Side-chain swaps in a minibinder against anti-sigma F factor

The starting design was a 64-residue helical minibinder directed at anti-sigma F factor from Bacillota. All structures and binding changes described here were computed, and none was measured in the laboratory.

Target sequence: MKNTNEMEIIFDSRSSNEGFARVAVASFMTQLNPTVEEVADVKTAVSEAVTNAIIHGYENEIHKISIVCRIEEKQICITVEDKGRGIENVEEAMQPMYTTKSEAERSGMGFAFMEAFMDSVEVASEVGKGTRVKMKKTIGKGRESWITQSL

Starting binder sequence: PSELEIRLRAILSDWLSRHKALRKKKVKSDDDRAEIRRLKALITEYYGMLMQEIAESAAREAAQ

Backbone model:
Amino acid sequence: MKNTNEMEIIFDSRSSNEGFARVAVASFMTQLNPTVEEVADVKTAVSEAVTNAIIHGYENEIHKISIVCRIEEKQICITVEDKGRGIENVEEAMQPMYTTKSEAERSGMGFAFMEAFMDSVEVASEVGKGTRVKMKKTIGKGRESWITQSL
Amino acid sequence: PSELEIRLRAILSDWLSRHKALRKKKVKSDDDRAEIRRLKALITEYYGMLMQEIAESAAREAAQ
């Protein structure tokens, strides 16, 4: 009755794997028949999340990053997890003006940037334990403005 | 950080805050939805410029 599917990828925190990661997620979401824009949004958000895990979470070290993608009906939920250094003040890091130091993320506003592309972004982190970024997007919302929601 | 980086961060911070506030409104007018789309396009463009400036700044430091 409900359409569900789930996949997990685990890879080394090498910058060369960022491209693999976003392509894998994009390929997985095709089962939802997304628009090109919807795919681009998800790829952009995933690229930012993975790059933060590589650069902020692990810095000079190579460790594992996991991505769990879960589809439930029209929604994709993407969880990017590292076990790196973590974030001291998650609430502050979620604000667009939260940091002038750029040490929290490569741009200093990456989580807020992800929110512009996804319906929601949730961050759970503890210093020394790592960071988990959970992103959600409902596929097909743009098509609803053209045709009846029931389709 | 360069002067361009500082300006880009300030602009993006303002736009991201405004975008988030609009998305959280319970009832959105047609003007609200249009502004959300406009802000997303601007944010996308300027975030790209910020990331390029950060990369160029790092390259300048590595070349010294």

The binder rested two helices against the target. On the first, L12, S13, L16 and H19 covered target P96, M97, M109, A112 and A116. K20 formed a salt bridge with target E115, while R9 and R23 hydrogen-bonded to the target backbone. On the second, I43 and Y47 met target F113, K40 and Y47 reached acidic target residues, and M51 and I54 lay by target S107.

Each mutant was made from and compared with the reference, the best design up to that point, initially the starting design. All swaps are in the binder.

1. H19M/I43F altered a residue on each helix: H19 had rested on target A116, and I43 on target F113. The mutant was predicted to bind worse. M19 kept its contact, and F43 and binder L16 both gained contact with A116, but the pose shifted. The larger ring may have displaced the helix, although the two swaps were not separated.

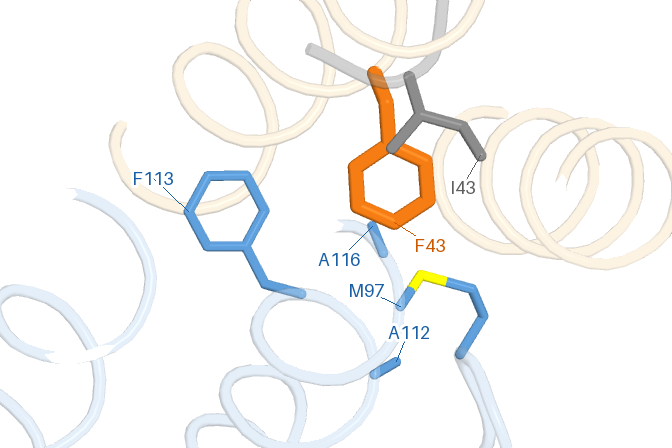
I43F near target M97, A112, F113 and A116, with the old side chain in gray, the new one in orange and target residues in blue. Dashes in these pictures mark polar contacts in a single prediction; a bond that most other predictions lack is treated as absent in the text.

2. In K40Y/L50E/I54Q, the lysine had formed salt bridges with target E37 and D41 and leaned on F117. L50 had grazed target S107 and M109, and I54 had contacted S107. The predicted effect was strongly negative. The binder could not be placed reliably, so its new contacts were unknown. Losing a positive charge beside two carboxylates was a plausible cause, as was making two hydrophobic positions polar.

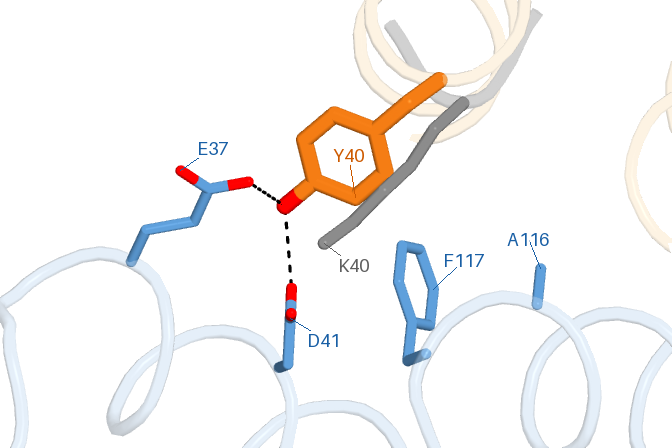
K40Y beside target E37, D41, A116 and F117.

3. I43V/T44L changed neighbors on the second helix, where I43 had contacted target F113 and binder T44 had only brushed F113 and F117. This mutant was expected to be a weaker binder. V43 still met F113 and L44 lay against F117, but the pose moved again. Both a larger and a smaller residue at 43 had now accompanied a shift, suggesting a close fit for isoleucine, though neither was tested alone.

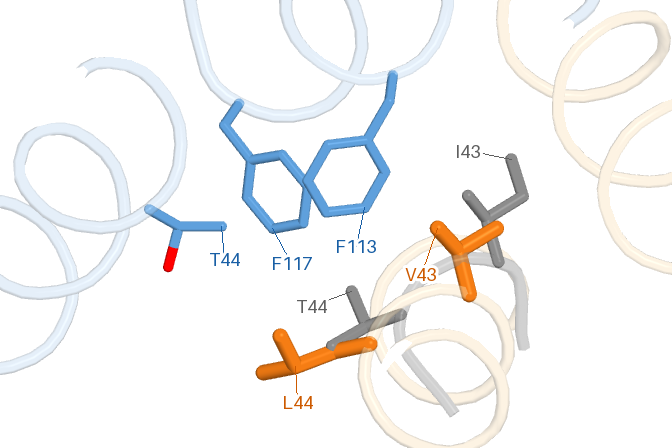
I43V and T44L with target T44, F113 and F117.

4. K20S/Y47W/L50A replaced the partner of target E115, the peripheral L50, and a tyrosine that had hydrogen-bonded to target E48 and S107 while contacting M109 and F113. The combination was predicted to be neutral. S20 and A50 made no lasting contacts. W47 kept the bond to E48, lost S107 and lay over M109, G110 and F113. Either the lost contacts mattered little or the broader ring offset them.

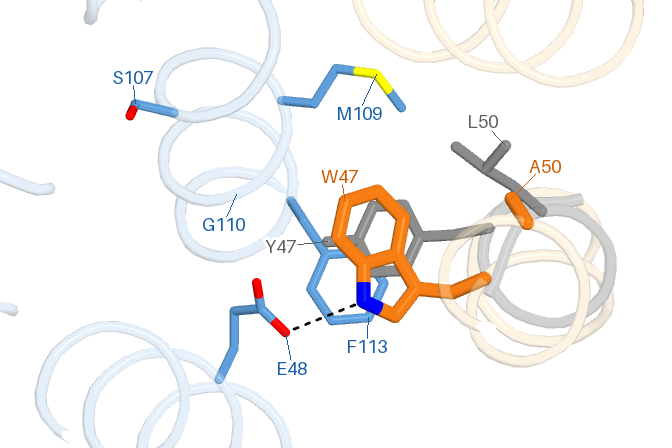
Y47W and L50A near target E48, S107, M109, G110 and F113.

5. R9L/Y47L/L50A changed the same tyrosine and leucine, together with an arginine that had hydrogen-bonded to the backbone of target S107. The set was computed to be highly unfavorable, and no dependable pose emerged. L50A had been tolerated in mutant 4, so the other swaps were likelier causes. Leucine can neither donate a side-chain hydrogen bond to E48 nor reproduce the arginine's backbone bond.

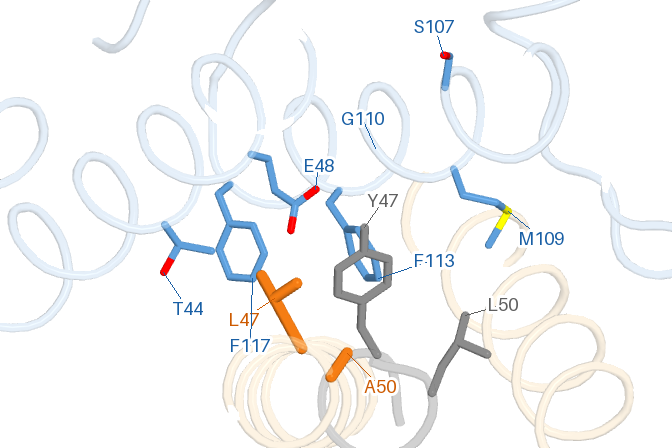
Y47L and L50A with target T44, E48, S107, M109, G110, F113 and F117.

6. H19F/K40I/I54L altered the residues touching target A116, the E37/D41 pair and S107, respectively. The mutant was predicted to bind much worse, and its position on the target was uncertain. Like mutant 2, it lacked the charge at 40, which again suggested a role for the salt bridges. Both mutants also changed I54, however.

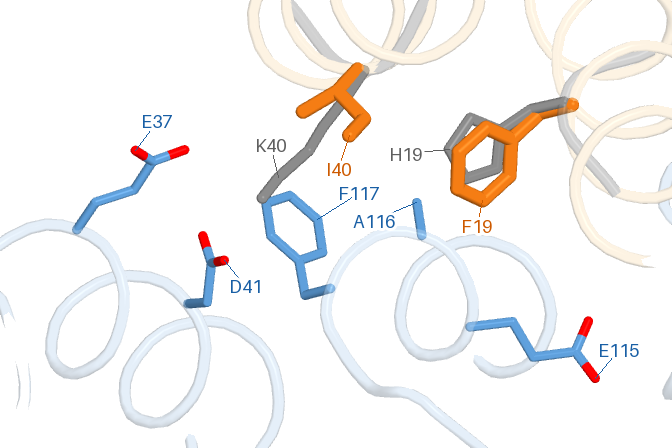
K40I and H19F, overlaid on the earlier design's pose, near target E37, D41, E115, A116 and F117.

7. A10Q/Y47W combined a swap at A10, which had no regular target contact, with replacement of the tyrosine bonded to target E48 and S107. The pair was predicted to be beneficial and became the reference. W47 hydrogen-bonded to E48 and covered M109, G110 and F113, while Q10 remained free. The indole may have added useful nonpolar surface while retaining a hydrogen-bond donor. Yet it had made the same contacts in the neutral mutant 4, so neither swap could take sole credit.

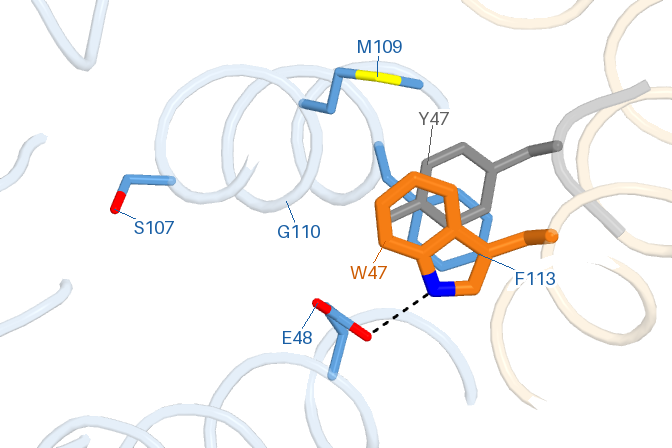
Y47W beside target E48, S107, M109, G110 and F113.

8. H19L/T44V was made in the new reference, which carried Q10 and W47. There, H19 touched target A116 and binder T44 skimmed F117. Predicted binding was essentially unchanged. L19 stayed on A116 and V44 made fuller contact with F117, while binder K20 lost its salt bridge to E115. Valine closely resembles threonine in shape, which may explain why it was accommodated.

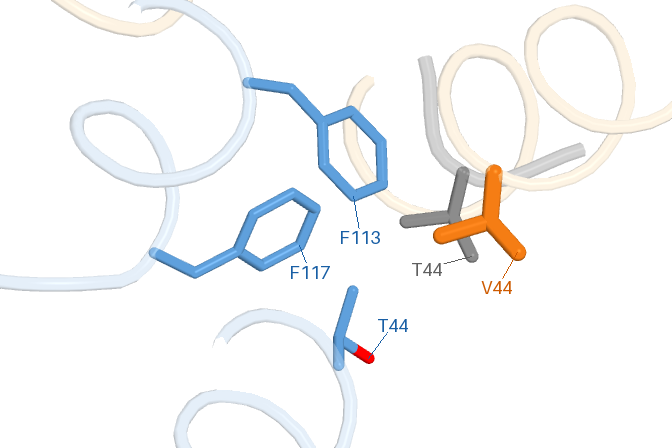
T44V with target T44, F113 and F117.

9. R23M/K40H replaced two basic residues. R23 had hydrogen-bonded to the backbone of target E115, and K40 now paired with D41 and leaned on F117. A much weaker binder was expected. M23 lost contact, H40 kept F117 but offered D41 only a hydrogen bond, and the pose shifted, with binder R9 leaving target M109. Histidine is shorter than lysine and mostly uncharged, and methionine has no side-chain donor, so both polar anchors were probably weakened.

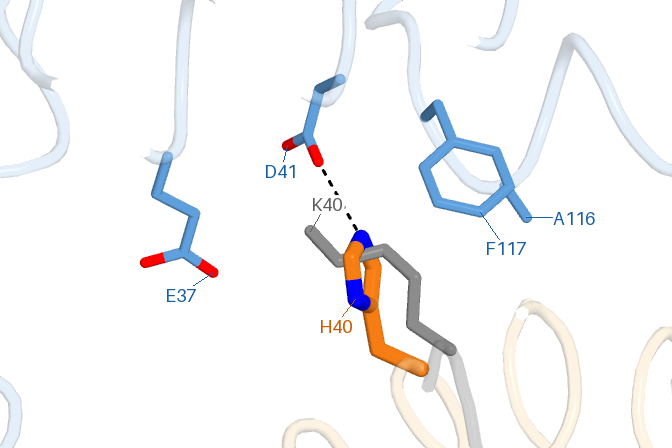
K40H near target E37, D41, A116 and F117.

10. In R9K/L16K/T44A, R9 had lain on target M109 near the like-charged R106, L16 had rested on A112, and binder T44 had lightly touched F117. The swaps were predicted to be severely deleterious, and the complex could not be modelled with confidence. Placing a lysine at the nonpolar site of L16 was a likely penalty, but the other swaps may have contributed.

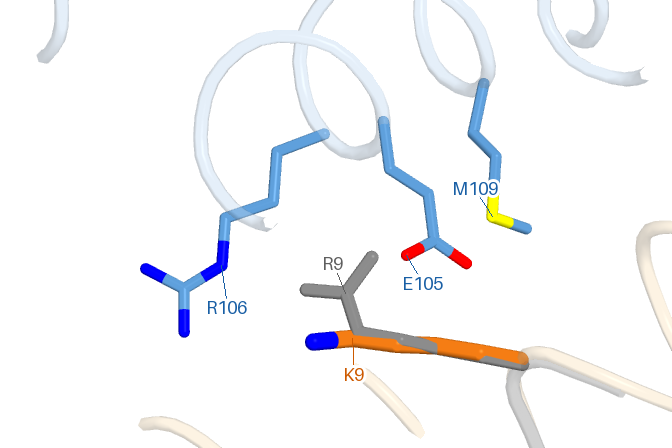
R9K, overlaid on the earlier design's pose, near target E105, R106 and M109.

11. T44A/W47Y shortened the threonine beside target F117 and restored tyrosine where tryptophan had contacted E48, M109, G110 and F113. The predicted effect was large and negative. In a shifted pose, A44 met F117, while Y47 kept E48 and F113 but lost M109 and G110. Shrinking two nearby side chains may have left the second helix poorly supported, though their separate effects were unknown.

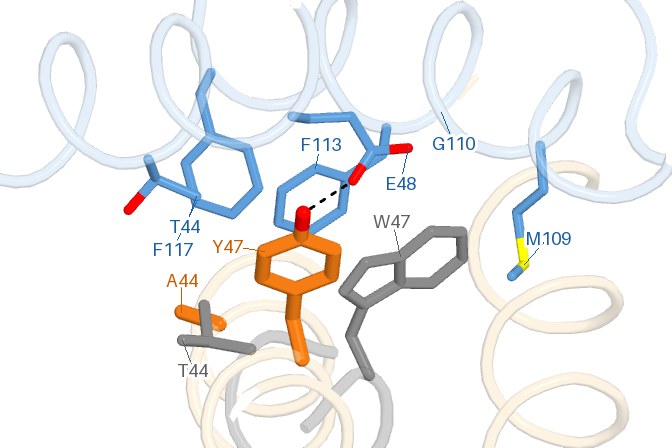
W47Y and T44A with target T44, E48, M109, G110, F113 and F117.

12. R9E/H19W reversed the charge near target R106 and enlarged the residue on A116. The mutant was predicted to bind far worse. E9 formed a salt bridge with R106 and kept M109, W19 reached E115 and A116, and binder T44 settled against F117. These apparently favorable contacts did not explain the result.

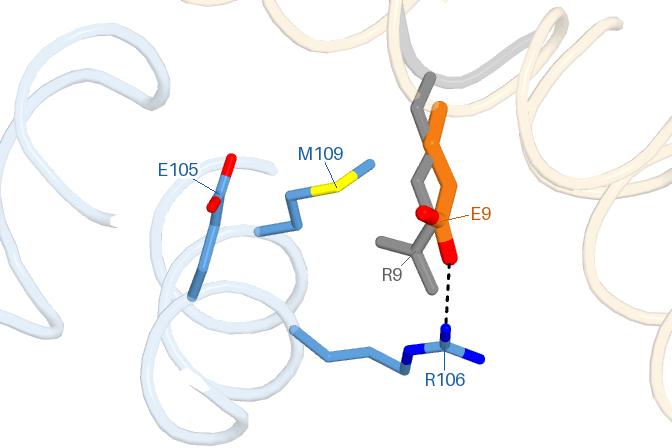
R9E beside target E105, R106 and M109.

13. K40N/T44F changed two residues bordering target F117, with the lysine also paired to D41. This combination was computed to be very unfavorable. N40 kept F117 but lost the salt bridge, and F44 turned to the target's own T44. Binder L16 gained target M97, while K20 lost E115. Removal of the charge at 40 was again a likely factor, possibly compounded by the bulk of F44.

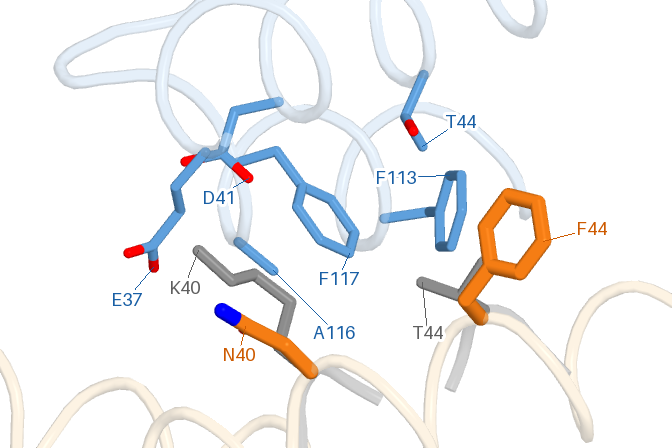
K40N and T44F with target E37, D41, T44, F113, A116 and F117.

14. R9Y/K40R/W47R replaced the arginine near target R106, the lysine paired with D41 and the tryptophan bonded to E48. The net effect was predicted to be neutral. Y9 hydrogen-bonded to R106 and kept M109. R40 formed salt bridges with E37 and D41, though it approached the like-charged target K137. R47 paired with E48 and lay along target T44 and F113, and binder L12 also gained F113. Arginine apparently could serve at both acidic sites, so an aromatic ring at 47 was not essential here.

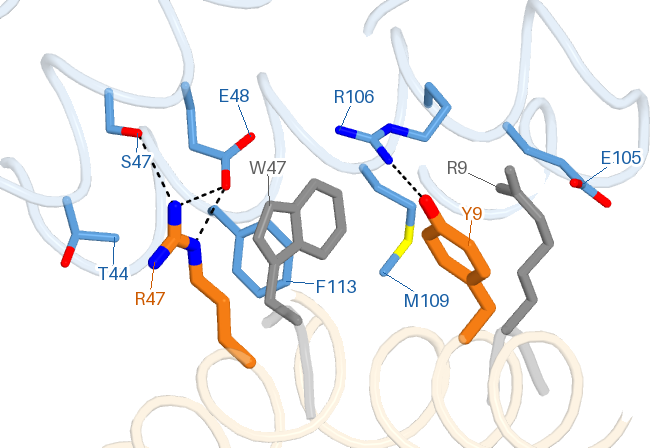
W47R and R9Y near target T44, S47, E48, E105, R106, M109 and F113.

15. W15F/R23K changed a tryptophan without a persistent target contact and the arginine bonded to the backbone of target E115. The mutant was expected to bind about as well as the reference. F15 likewise made no regular contact, while K23 hydrogen-bonded to the backbones of E115 and M118. A long, positively charged donor seemed sufficient at 23.

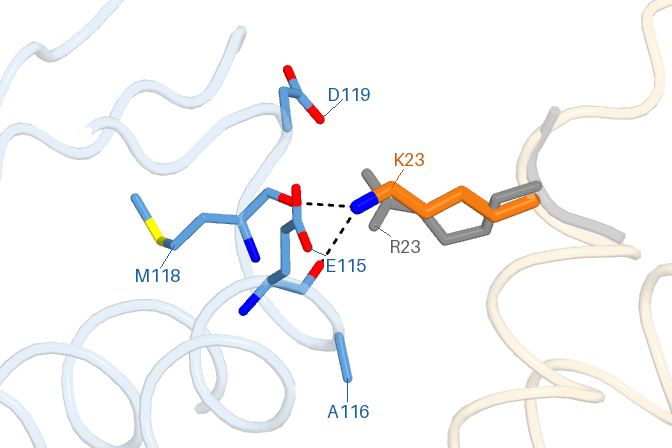
R23K beside target E115, A116, M118 and D119.

16. H19R/D32E/W47Y altered the histidine on target A116, an aspartate with no stable target contact, and the tryptophan spanning E48, M109, G110 and F113. The mutant was predicted to bind far better and became the reference. R19 hydrogen-bonded to the backbone of A116, while E32 remained free. Y47 kept its bond to E48 and contacted target T44, F113 and F117. On the first helix, R9 gained target Y98, L12 gained F113, and S13 bonded to the backbone of P96. Because W47Y also occurred in mutant 11, it was unlikely to explain the gain alone. R19 may have helped reseat the binder, but it was not tested separately.

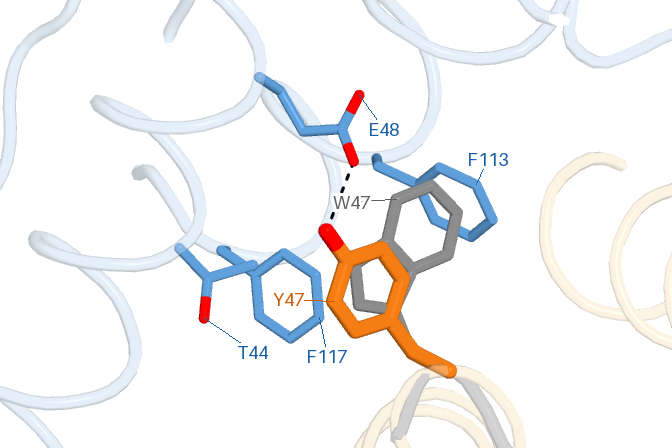
W47Y with target T44, E48, F113 and F117, the old binder overlaid on the new pose.

Mutant 16 was the best design overall. It differed from the start by A10Q/H19R/D32E, was predicted to bind far better, and had a confidently modelled interface.

Final binder sequence: PSELEIRLRQILSDWLSRRKALRKKKVKSDDERAEIRRLKALITEYYGMLMQEIAESAAREAAQ

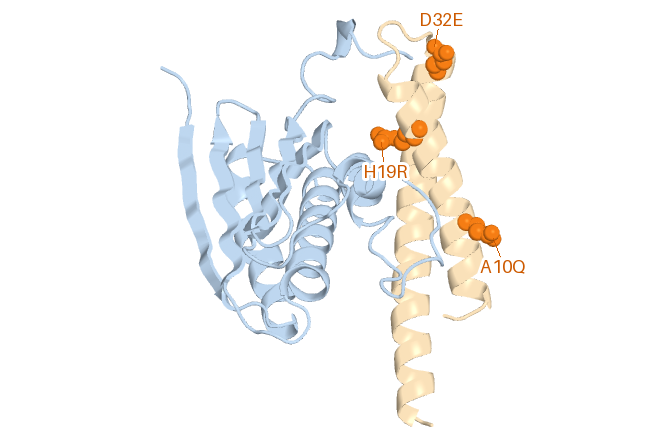
The final complex, with the target in pale blue, the binder in pale orange and side chains that differ from the start as orange spheres.

The predictions favored a nonpolar center with polar anchors around it. In the final model, binder L12, L16, Y47 and L50 surrounded target F113. Binder I6, R9, Q10 and S13 met target Y98, and S13 and S17 bonded to the backbone of P96. At the edges, the favored residues were lysine or arginine at 40 for target E37 and D41, arginine at 19 for the A116 backbone, and arginine or lysine at 23 for the E115 backbone. Position 47 suited a large side chain able to donate a hydrogen bond to target E48 while covering F113, and position 44 suited threonine or valine beside F117. The salt bridge from K20 appeared more dispensable.

The changes to avoid, all inferred from combined swaps, were loss of the positive charge at 40, a charge at 16, leucine at 47, large aromatics at 19, and resizing of 43 or 44. Added contacts alone did not ensure better predicted binding.